# A nanobody against the mannitol enzyme IIA component

A histidine that carries a phosphoryl group during sugar uptake is the landmark of this site. Around it lie a positively charged arginine, several acidic residues, and patches of greasy surface formed by loops and helices. A binder that settles here has to deal with charge and grease side by side.

The target is the bacterial mannitol-specific phosphotransferase enzyme IIA component, and the binder is a nanobody. No experiment lies behind what follows: the structures are computed models, and each mutant was judged on its modelled complex.

Target sequence: MEIQKSLIKINQNFSNKEEAIKYCGSLLVDGGYVKPNYISAMIERDRELSVYMGNFIAIPHGTDESKKEVLKTGVAIVQVPRGVNFGTVENPKIATMLFGIAGIKEEHLELIQKISIFCADVDNVVKLADAQTIEEIAKYFEN

Starting nanobody: QVQLVESGGGLVQPGRSLRLSCAASGYTYVPPTDAWYRQAPGKQRELVASISLFEDIDYADSVKGRFTISRDNGKNTVYLQMNSLKPEDTAVYYCNVHDGYYWGQGTQVTVSS

A model of the two together, with the target as the first chain:
């Protein structure tokens, strides 16, 4: 998985999960990874089946039908140190790291698997959320 | 060539229990979110329960407290324990794995006196 530093954003803050998902999608659009309709597909995907994964991360991505909107495979990495709630007030699901994904079916799952291996250890998620620079974050995923 | 084998359905009386299983093979990758859906006759398919990559779990309001989703990653199997079954739980139940890409064939659950 090759990480583009232009797709890493630190110190973001969002009022709600839809803002957070749209921001991830906008990075992928602006980088030439997806067409604009992918953003609405990412929101629809979360409504159908939550993109919150546990361990303080979420992995926004589009519906299966939206793969036609993908131009090339990529990942946007968005750090939200104060967290954003992907759940409800009564059952909060706080994410401090967002991984916005664009990819064809197999590449999509490969990206998720690499993220899952690193983020299975919550201390690694804390390291990402505490990172002070884009370079620090990029180094964890270089290889 | 992902293959899903759903089992555990059947005909039971109200108040009884069933345990559904969905065993998967042919994966190259660990699925991020697995889910159970159901579809009653004349109704739209609805999400019943989901379990995410790091075991974040959600339930439909109609089944909370009665149904439990679980997963055994060693067996590549997701389960749905259905307790205190009601006639309104009658439906074809489908497992959905690999983040929505693969669907089982469905297993009938009928709750009738």
């Amino acid at each position: 998985m090759e990480i583009q530093k232009s797709l890493i954003k630190i110190n973001q803050n969002f009022s709600n999960k839809e803002e957070a998902i749209k921001y991830c999608g906008s990075l992928l659009v602006d980088g030439g990874y997806v067409k604009p309709n992918y953003i609405s597909a990412m929101i629809e995907r979360d409504r159908e089946l939550s993109v919150y994964m546990g361990n303080f991360i979420a992995i926004p991505h589009g519906t299966d039908e939206s793969k036609k909107e993908v131009l090339k495979t990529g990942v946007a990495i968005v750090q939200v140190p104060r967290g954003v709630n992907f759940g409800t007030v009564e059952n909060p699901k706080i994410a401090t790291m967002l991984f916005g994904i664009a990819g064809i079916k197999e590449e999509h799952l490969e990206l998720i698997q690499k993220i899952s291996i690193f983020c299975a250890d919550v201390d690694n998620v804390v390291k990402l959320a505490d990172a002070q620079t884009i370079e620090e974050i990029a180094k964890y995923f270089e290889n | 060539q992902v293959q899903l084998v759903e089992s555990g359905g059947g005909l039971v009386q109200p108040g009884r229990s069933l345990r559904l299983s969905c065993a998967a093979s042919g994966y190259t990758y660990v699925p991020p979110t697995d889910a159970w859906y159901r579809q009653a006759p004349g109704k739209q398919r609805e999400l019943v329960a989901s379990i995410s990559l790091f075991e974040d779990i959600d339930y439909a309001d109609s089944v909370k407290g009665r149904f439990t989703i679980s997963r055994d990653n060693g067996k590549n199997t997701v389960y749905l324990q259905m307790n205190s079954l009601k006639p309104e739980d009658t439906a074809v139940y489908y497992c959905n794995v690999h983040d929505g890409y693969y669907w089982g064939q469905g297993t009938q659950v009928t709750v009738s006196s």

The histidine is the target's His61. In the starting model, the binder's third CDR loop faced it, with Asp99 hydrogen-bonded to His61 and in a salt bridge with the target's Arg45. The second loop placed Phe54 among the target's Met53, Gly54, Asn55, Ile57, Ser116, Cys119 and Ala120, while Asp56 and Asp58 paired with the target's Lys93. The first loop lay against Met53, Leu109 and Ile112. Each mutant below was built on the parent sequence, meaning the best design up to that point.

## Tyrosine 29 to isoleucine, with aspartate 56 to tyrosine

It was through tyrosine 29 to isoleucine and aspartate 56 to tyrosine that the binder was modified, and its predicted affinity for the target fell steeply. The parent sequence was kept.

Tyr29, in the first loop, had rested on the target's Leu109 and Gln113; Ile29 kept only Gln113. In the second loop, Asp56 had touched Tyr52 and formed a salt bridge with Lys93, whereas Tyr56 touched Tyr52 alone. Losing a negative charge beside a lysine probably hurt, but the pair was tested together and the blame cannot be divided.

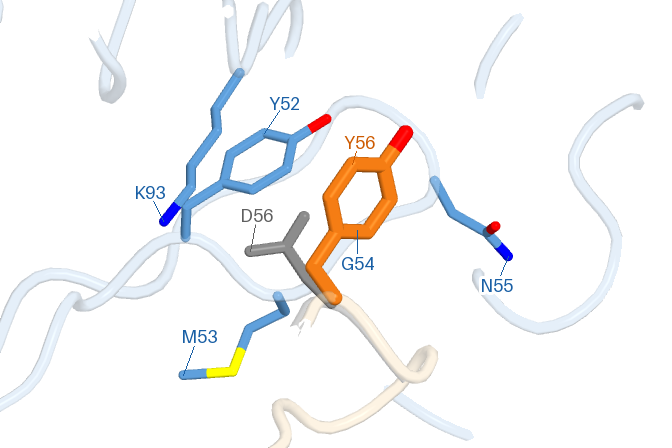
Aspartate 56 to tyrosine near the target's Tyr52 and Lys93, with the old side chain in gray, the new one in orange and the target's residues in blue. Each close-up shows one of several predicted models, with close polar atoms joined by dashes; some don't hold up in repeat predictions, and the text doesn't count them.

## Phenylalanine 54 to asparagine, with histidine 98 to phenylalanine

Phenylalanine 54 to asparagine and histidine 98 to phenylalanine were evaluated together for their effect on predicted binding, and the call was unfavorable. Neither was carried forward.

Phe54 had filled a largely greasy pocket, and its backbone had hydrogen-bonded to the backbone of Met53. Asn54 only grazed the target's Asn55. In the third loop, Phe98 gained contact with Leu109 and Gln113, where His98 had made little. A small polar side chain is a poor filler for a greasy pocket, which may explain the decline, although this pair alone cannot prove it.

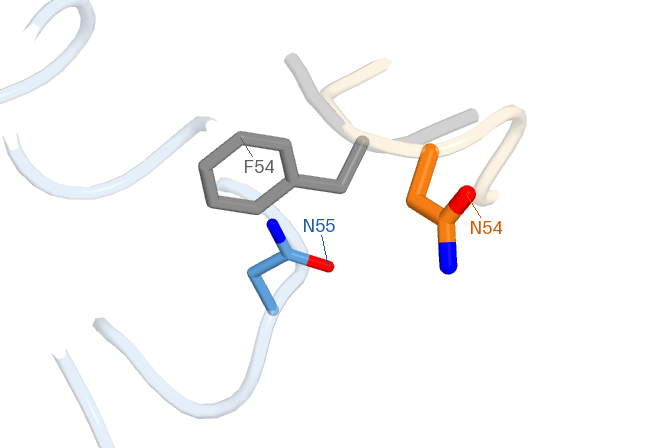
Phenylalanine 54 to asparagine beside the target's Asn55.

## Serine 52 to alanine, with histidine 98 to lysine

The mutant with serine 52 to alanine and histidine 98 to lysine, set against the parent sequence, was predicted to be an equivalent binder of the target. The parent sequence stayed in place.

Ser52, in the second loop, had used its side chain to hydrogen-bond to the backbone of the target's Met53. Ala52 lost that bond but still touched Met53. Lys98 formed a salt bridge with the target's Glu106 and lay against Leu109. The new charge pair may have offset the lost hydrogen bond, but the two effects were not separated.

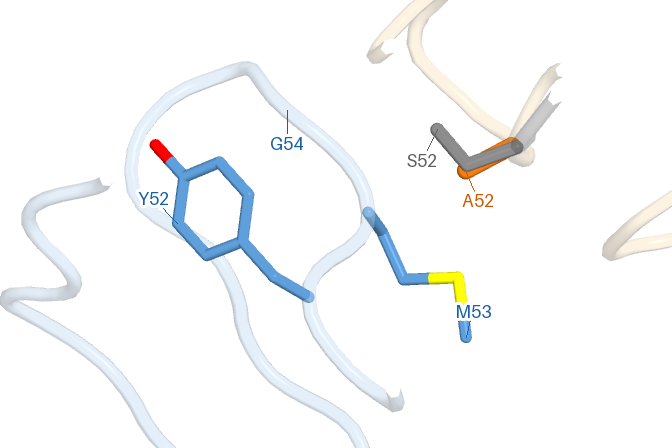
Serine 52 to alanine near the target's Tyr52, Met53 and Gly54.

## Histidine 98 to proline

A single change was made to the binder: histidine 98 to proline. The modelled outcome for binding was no real change, and the substitution was not adopted.

His98 had made only slight contact with the target's Leu109. Pro98 turned toward Arg45 and Leu49, but just as lightly. Nearby, the backbone of Asp99 gained a hydrogen bond to His108, and Tyr101 came to rest on Thr63. With so little contact at position 98 before or after, a neutral result is plausible.

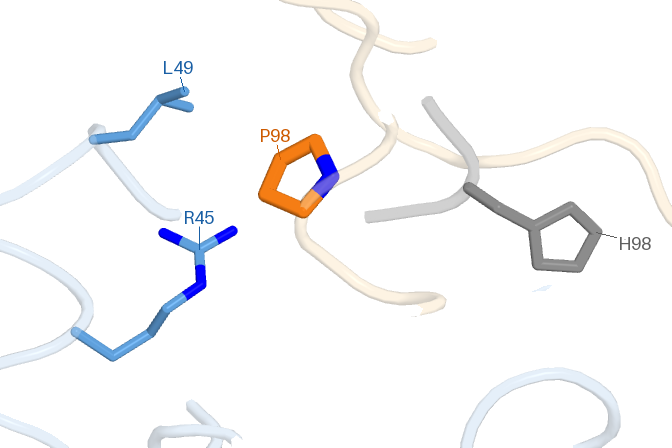
Histidine 98 to proline near the target's Arg45 and Leu49.

## Proline 32 to leucine, with isoleucine 57 to threonine

It was through proline 32 to leucine and isoleucine 57 to threonine that the binder was modified, and its predicted affinity for the target rose. Both substitutions were carried into a new parent sequence.

Leu32, in the first loop, touched the same target residues as Pro32 had, Met53 and Ile112. At the end of the second loop, Ile57 had only skimmed Lys93, while the backbone of Thr57 hydrogen-bonded to it. That added bond may have helped, as may leucine's flexible, greasy side chain, but the gain belongs to the pair.

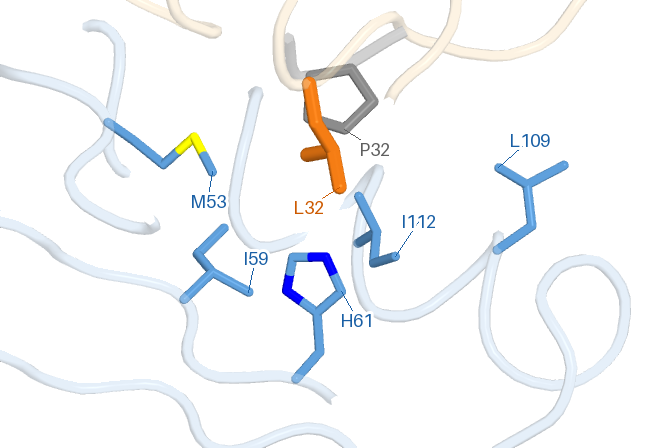
Proline 32 to leucine among the target's Met53, Ile59 and Ile112.

## Phenylalanine 54 to isoleucine, with aspartate 99 to tyrosine

Phenylalanine 54 to isoleucine and aspartate 99 to tyrosine were evaluated for their effect on predicted binding, and the call was strongly unfavorable. The parent sequence was retained.

Phe54 had filled its pocket, and Asp99 had bonded to Arg45 and His61. For this mutant the model could not place the binder reliably, so the new contacts cannot be read. Both substitutions touched busy positions, and nothing here shows which one did the damage.

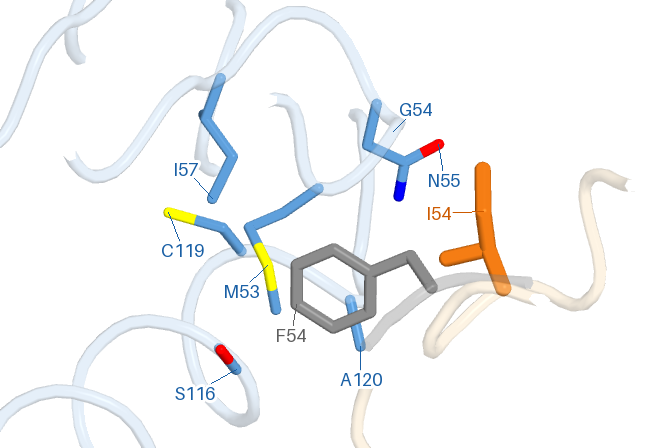
Phenylalanine 54 to isoleucine at the pocket that includes the target's Met53, Ile57, Ser116 and Cys119.

## Phenylalanine 54 to asparagine

The mutant with phenylalanine 54 to asparagine, set against the parent sequence, was predicted to be a weaker binder of the target. It was set aside.

This time the substitution stood alone. Asn54 hydrogen-bonded to the target's Asn55 and touched Gly54, but contact with Met53, Ile57, Ser116, Cys119 and Ala120 was gone. The binder also shifted: Leu53 let go of Ser116, though its backbone gained a hydrogen bond with that of Met53, and Tyr37 bonded to the backbone of Glu48. The likeliest reason is that one polar contact could not repay the loss of a large aromatic ring from a mostly greasy pocket.

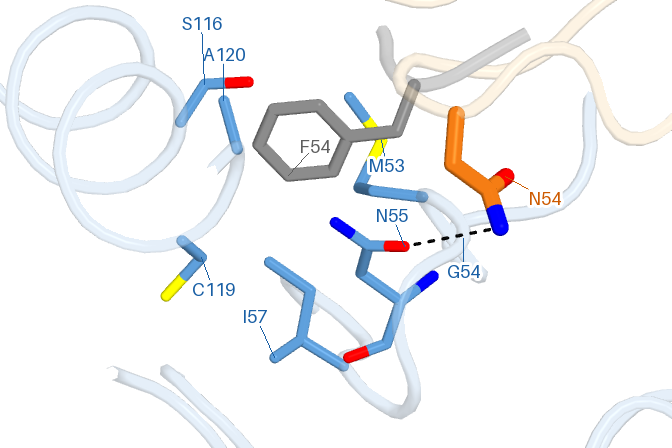
Phenylalanine 54 to asparagine at the pocket formed by the target's Met53, Asn55, Ile57, Ser116 and Ala120.

## Aspartate 99 to phenylalanine

A single change was made to the binder: aspartate 99 to phenylalanine. The predicted outcome for binding was no clear change, so the parent sequence kept its aspartate.

Asp99 had a salt bridge with the target's Arg45 and a hydrogen bond to His61. Phe99 gave up both but still lay against His61. Elsewhere, Tyr101 gained contact with Ile104, while Leu32 lost Met53. Stacking or greasy contact between the new ring and the histidine may have made up for the missing charge.

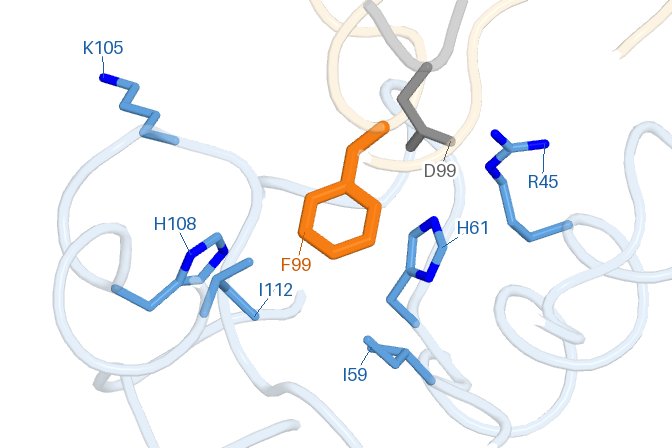
Aspartate 99 to phenylalanine near the target's Arg45 and His61.

## Valine 30 to serine, with phenylalanine 54 to threonine

It was through valine 30 to serine and phenylalanine 54 to threonine that the binder was modified, and its predicted affinity for the target fell sharply. Neither was kept.

Val30, in the first loop, had rested on the target's Gln113, which Ser30 scarcely reached. Thr54 used its side chain to hydrogen-bond to the backbone of Met53 and still touched Gly54 and Asn55, but it left the deeper greasy contacts empty. Asp58 also lost its salt bridge with Lys93. Threonine is probably too small to replace phenylalanine here, though the change at position 30 may have contributed.

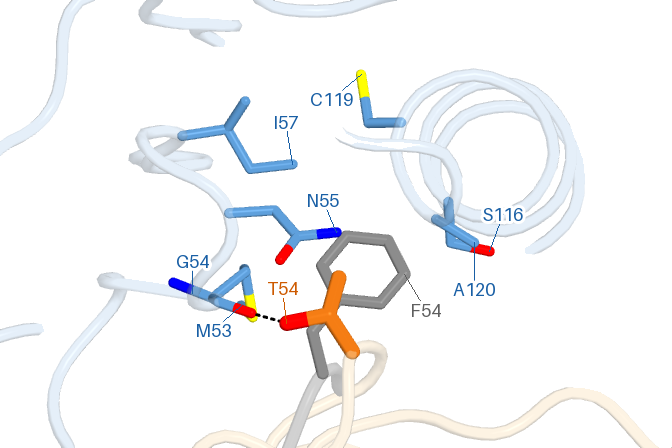
Phenylalanine 54 to threonine at the pocket that includes the target's Met53, Gly54, Asn55 and Cys119.

## Tyrosine 101 to phenylalanine

Tyrosine 101 to phenylalanine was evaluated for its effect on predicted binding to the target, and the call was neutral. The parent sequence did not change.

Tyr101, in the third loop, had lain against the target's Asp64 and Lys105. Phe101 made only a light contact with Asp64. The two side chains differ by a single hydroxyl group, so that group was apparently doing little for binding.

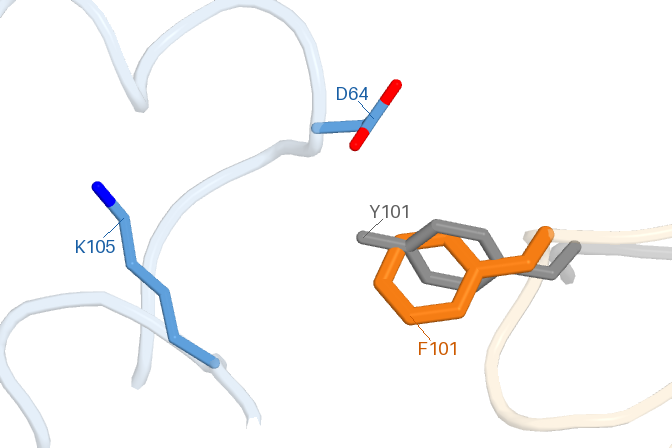
Tyrosine 101 to phenylalanine near the target's Asp64 and Lys105.

## Valine 30 to glutamine, with histidine 98 to proline

The mutant with valine 30 to glutamine and histidine 98 to proline, set against the parent sequence, was predicted to be a stronger binder of the target. Both substitutions were carried forward.

Gln30 gave up valine's contact with the target's Gln113 and found no lasting replacement. Pro98 settled against Leu49, where His98 had held nothing steadily. Leu32 gained Ile59 and Ile104, while Thr33 lost Leu49. The added greasy contacts may account for the gain. Proline 98 had been neutral when tried alone in an earlier parent sequence, so the credit stays with the combination.

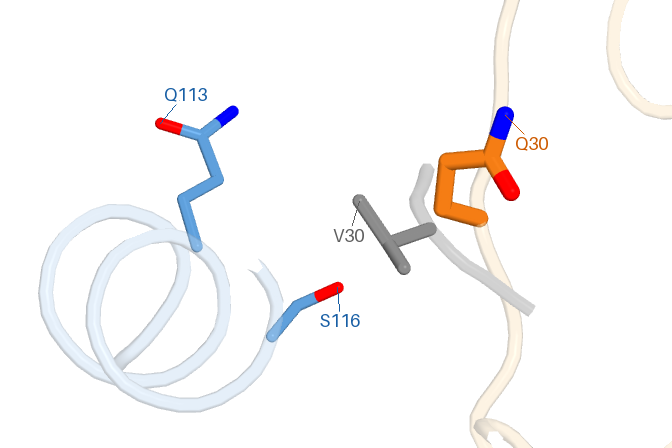
Valine 30 to glutamine near the target's Gln113 and Ser116.

## Threonine 33 to isoleucine

A single change was made to the binder: threonine 33 to isoleucine. The predicted outcome for binding was no meaningful change, and threonine stayed.

Thr33, in the first loop, had only light contact with the target's Arg45, Leu49, Ser50 and Met53. Ile33 sat more firmly on Leu49. In the third loop, the backbone of Gly100 gained a hydrogen bond to Asp64, but Asp99 also drew near that residue, and two negative charges repel. These gains and costs may have canceled out.

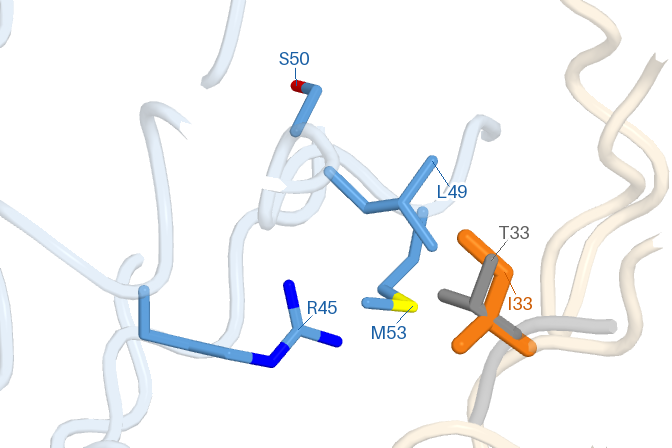
Threonine 33 to isoleucine near the target's Arg45, Leu49, Ser50 and Met53.

## Aspartate 56 to leucine, with tyrosine 101 to glutamine

It was through aspartate 56 to leucine and tyrosine 101 to glutamine that the binder was modified, and its predicted affinity for the target dropped heavily. The parent sequence was kept.

Leu56 touched more of the target than Asp56 had, reaching Tyr52, Met53, Gly54 and Lys93, but it could not form the salt bridge with Lys93. Gln101 still lay against Asp64, and Leu32 lost Ile104. The missing charge at position 56 is a reasonable suspect, but the pair was never split.

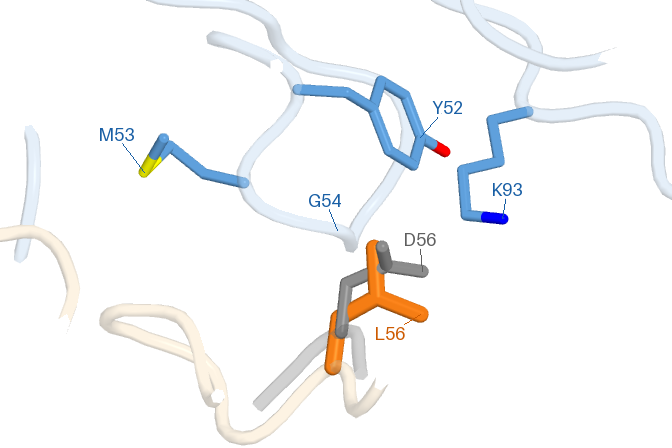
Aspartate 56 to leucine near the target's Tyr52, Met53, Gly54 and Lys93.

## Alanine 35 to tyrosine, with glutamate 55 to leucine

Alanine 35 to tyrosine and glutamate 55 to leucine were evaluated for their effect on predicted binding to the target, and the call was strongly unfavorable. Neither was adopted.

Ala35, at the end of the first loop, had just grazed the target's Leu49. Tyr35 lay against Leu49 and hydrogen-bonded to Arg45. Position 55 made only faint contact with Met53 before and after. Meanwhile Pro98 lost Leu49 and Leu32 lost Ile104. A bulky ring in place of a tiny side chain may have crowded its neighbors, but the contacts do not fully explain so large a drop.

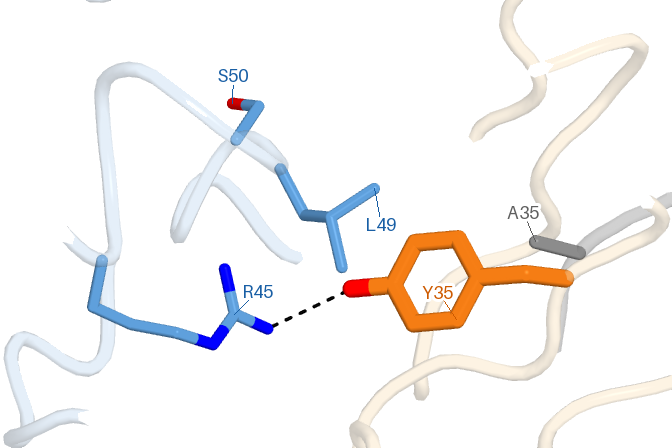
Alanine 35 to tyrosine near the target's Arg45, Leu49 and Ser50.

## Leucine 53 to isoleucine

The mutant with leucine 53 to isoleucine, set against the parent sequence, was predicted to be an equivalent binder of the target. Leucine remained.

Both side chains, in the second loop, touched the target's Met53 and Ser116. The only notable loss was elsewhere, between Leu32 and Ile104. Leucine and isoleucine are equal in size and similarly greasy, which fits the flat result.

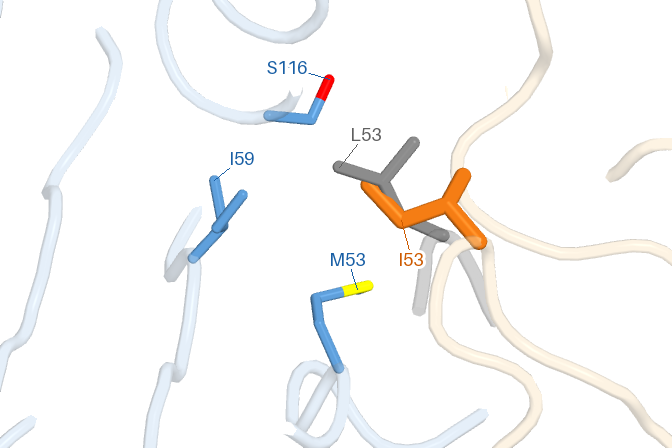
Leucine 53 to isoleucine near the target's Met53, Ile59 and Ser116.

## Serine 52 to phenylalanine, with phenylalanine 54 to asparagine

Two changes were made to the binder: serine 52 to phenylalanine and phenylalanine 54 to asparagine. The predicted outcome for binding was a severe decline, and the parent sequence stood.

Phe52 touched the target's Tyr52, Met53 and Lys93, but the serine's hydrogen bond to the backbone of Met53 was lost. Asn54 merely brushed Gly54 and Asn55. The binder moved, and Leu32 lost Met53, Ile59 and Ile104. An aromatic ring at position 52 evidently did not stand in for the one removed from position 54, perhaps because it met a different part of the surface.

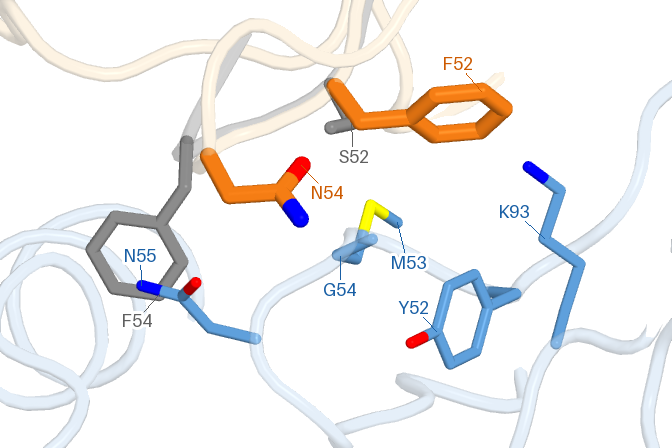
Serine 52 to phenylalanine and phenylalanine 54 to asparagine near the target's Tyr52, Met53, Gly54, Asn55 and Lys93.

## Tyrosine 101 to serine

It was through tyrosine 101 to serine that the binder was modified, and its predicted affinity for the target rose. Serine joined the parent sequence.

Tyr101 had simply lain against the target's Asp64. Ser101 hydrogen-bonded to Asp64 through both its backbone and its side chain, and the backbone of Gly100 added another bond to the same residue. Pro98 also gained contact with Arg45. The cost was that Asp99 now sat close to Asp64, like charge facing like. A small polar residue probably let the loop come near enough for the hydrogen bonds to outweigh that repulsion.

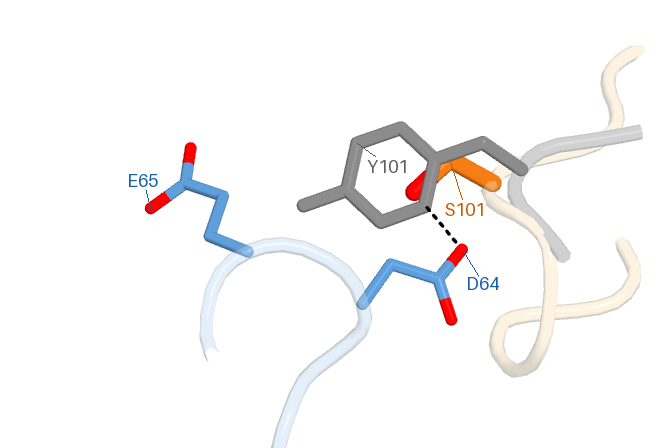
Tyrosine 101 to serine near the target's Asp64 and Glu65.

## Aspartate 58 to asparagine

Aspartate 58 to asparagine was evaluated for its effect on predicted binding to the target, and the call was neutral. The parent sequence kept its aspartate.

Asp58, in the second loop, had formed a salt bridge with the target's Lys93; Asn58 replaced it with a hydrogen bond. Ser101 lost its hydrogen bonds to Asp64, while Asp99 was no longer crowded against that residue. Asp56 could still supply a negative charge to Lys93, which may be why the loss at position 58 mattered little.

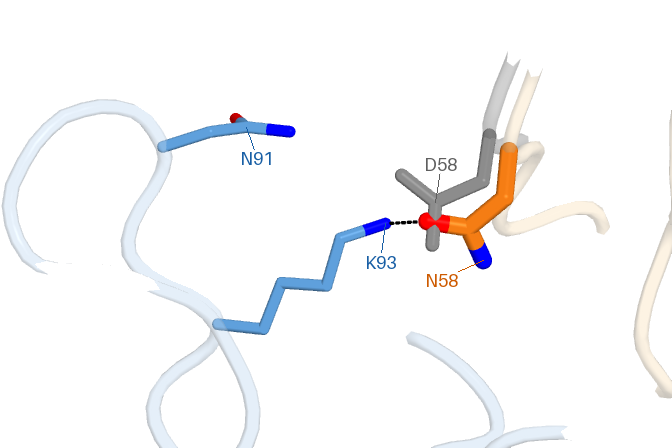
Aspartate 58 to asparagine near the target's Asn91 and Lys93.

## The final design

The best design was therefore the mutant carrying leucine 32, threonine 57, glutamine 30, proline 98 and serine 101. Its predicted binding was far better than that of the starting nanobody, and the model placed it with confidence.

Final nanobody: QVQLVESGGGLVQPGRSLRLSCAASGYTYQPLTDAWYRQAPGKQRELVASISLFEDTDYADSVKGRFTISRDNGKNTVYLQMNSLKPEDTAVYYCNVPDGSYWGQGTQVTVSS

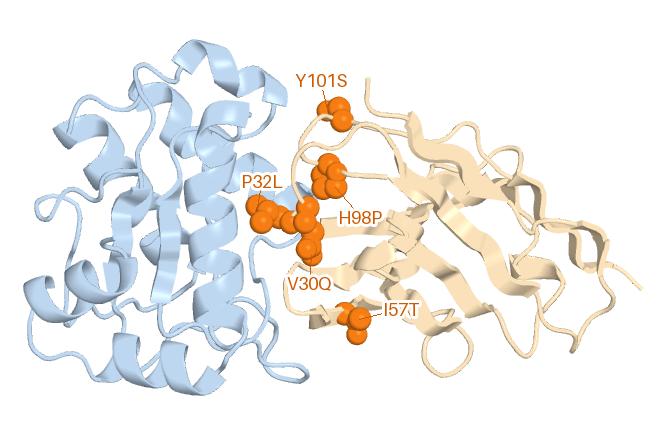
The whole final complex, with the target in pale blue, the binder in pale orange and the side chains that differ from the start as orange spheres.

## What this target wants from a binder

The predictions most clearly favor a large aromatic side chain at binder position 54, filling the pocket between the target's Met53, Ile57, Ser116, Cys119 and Ala120. Asparagine alone weakened predicted binding, and every combination that replaced this phenylalanine also declined. Small or polar side chains are best avoided there.

Near the target's Lys93, the predictions favor keeping an acid at position 56. Both mutants that lost it fell far, though each carried a second substitution. Position 58 was more forgiving, since asparagine served about as well as aspartate.

Facing Asp64, a small polar residue at position 101 is favored: serine improved predicted binding by itself, while phenylalanine merely matched tyrosine. Beside it, Asp99 can pair with Arg45 and His61, but phenylalanine did as well in an earlier parent sequence, so the charge does not appear essential.

Around Met53, Ile59 and Leu49, modest greasy residues such as leucine 32 and proline 98 appear in the best design, though each arrived with a partner and cannot claim the gain alone. Position 53 accepted either leucine or isoleucine. Finally, the predictions advise caution about adding bulk at position 35 or 52, where the mutants that tried it dropped sharply, again in combination with other changes.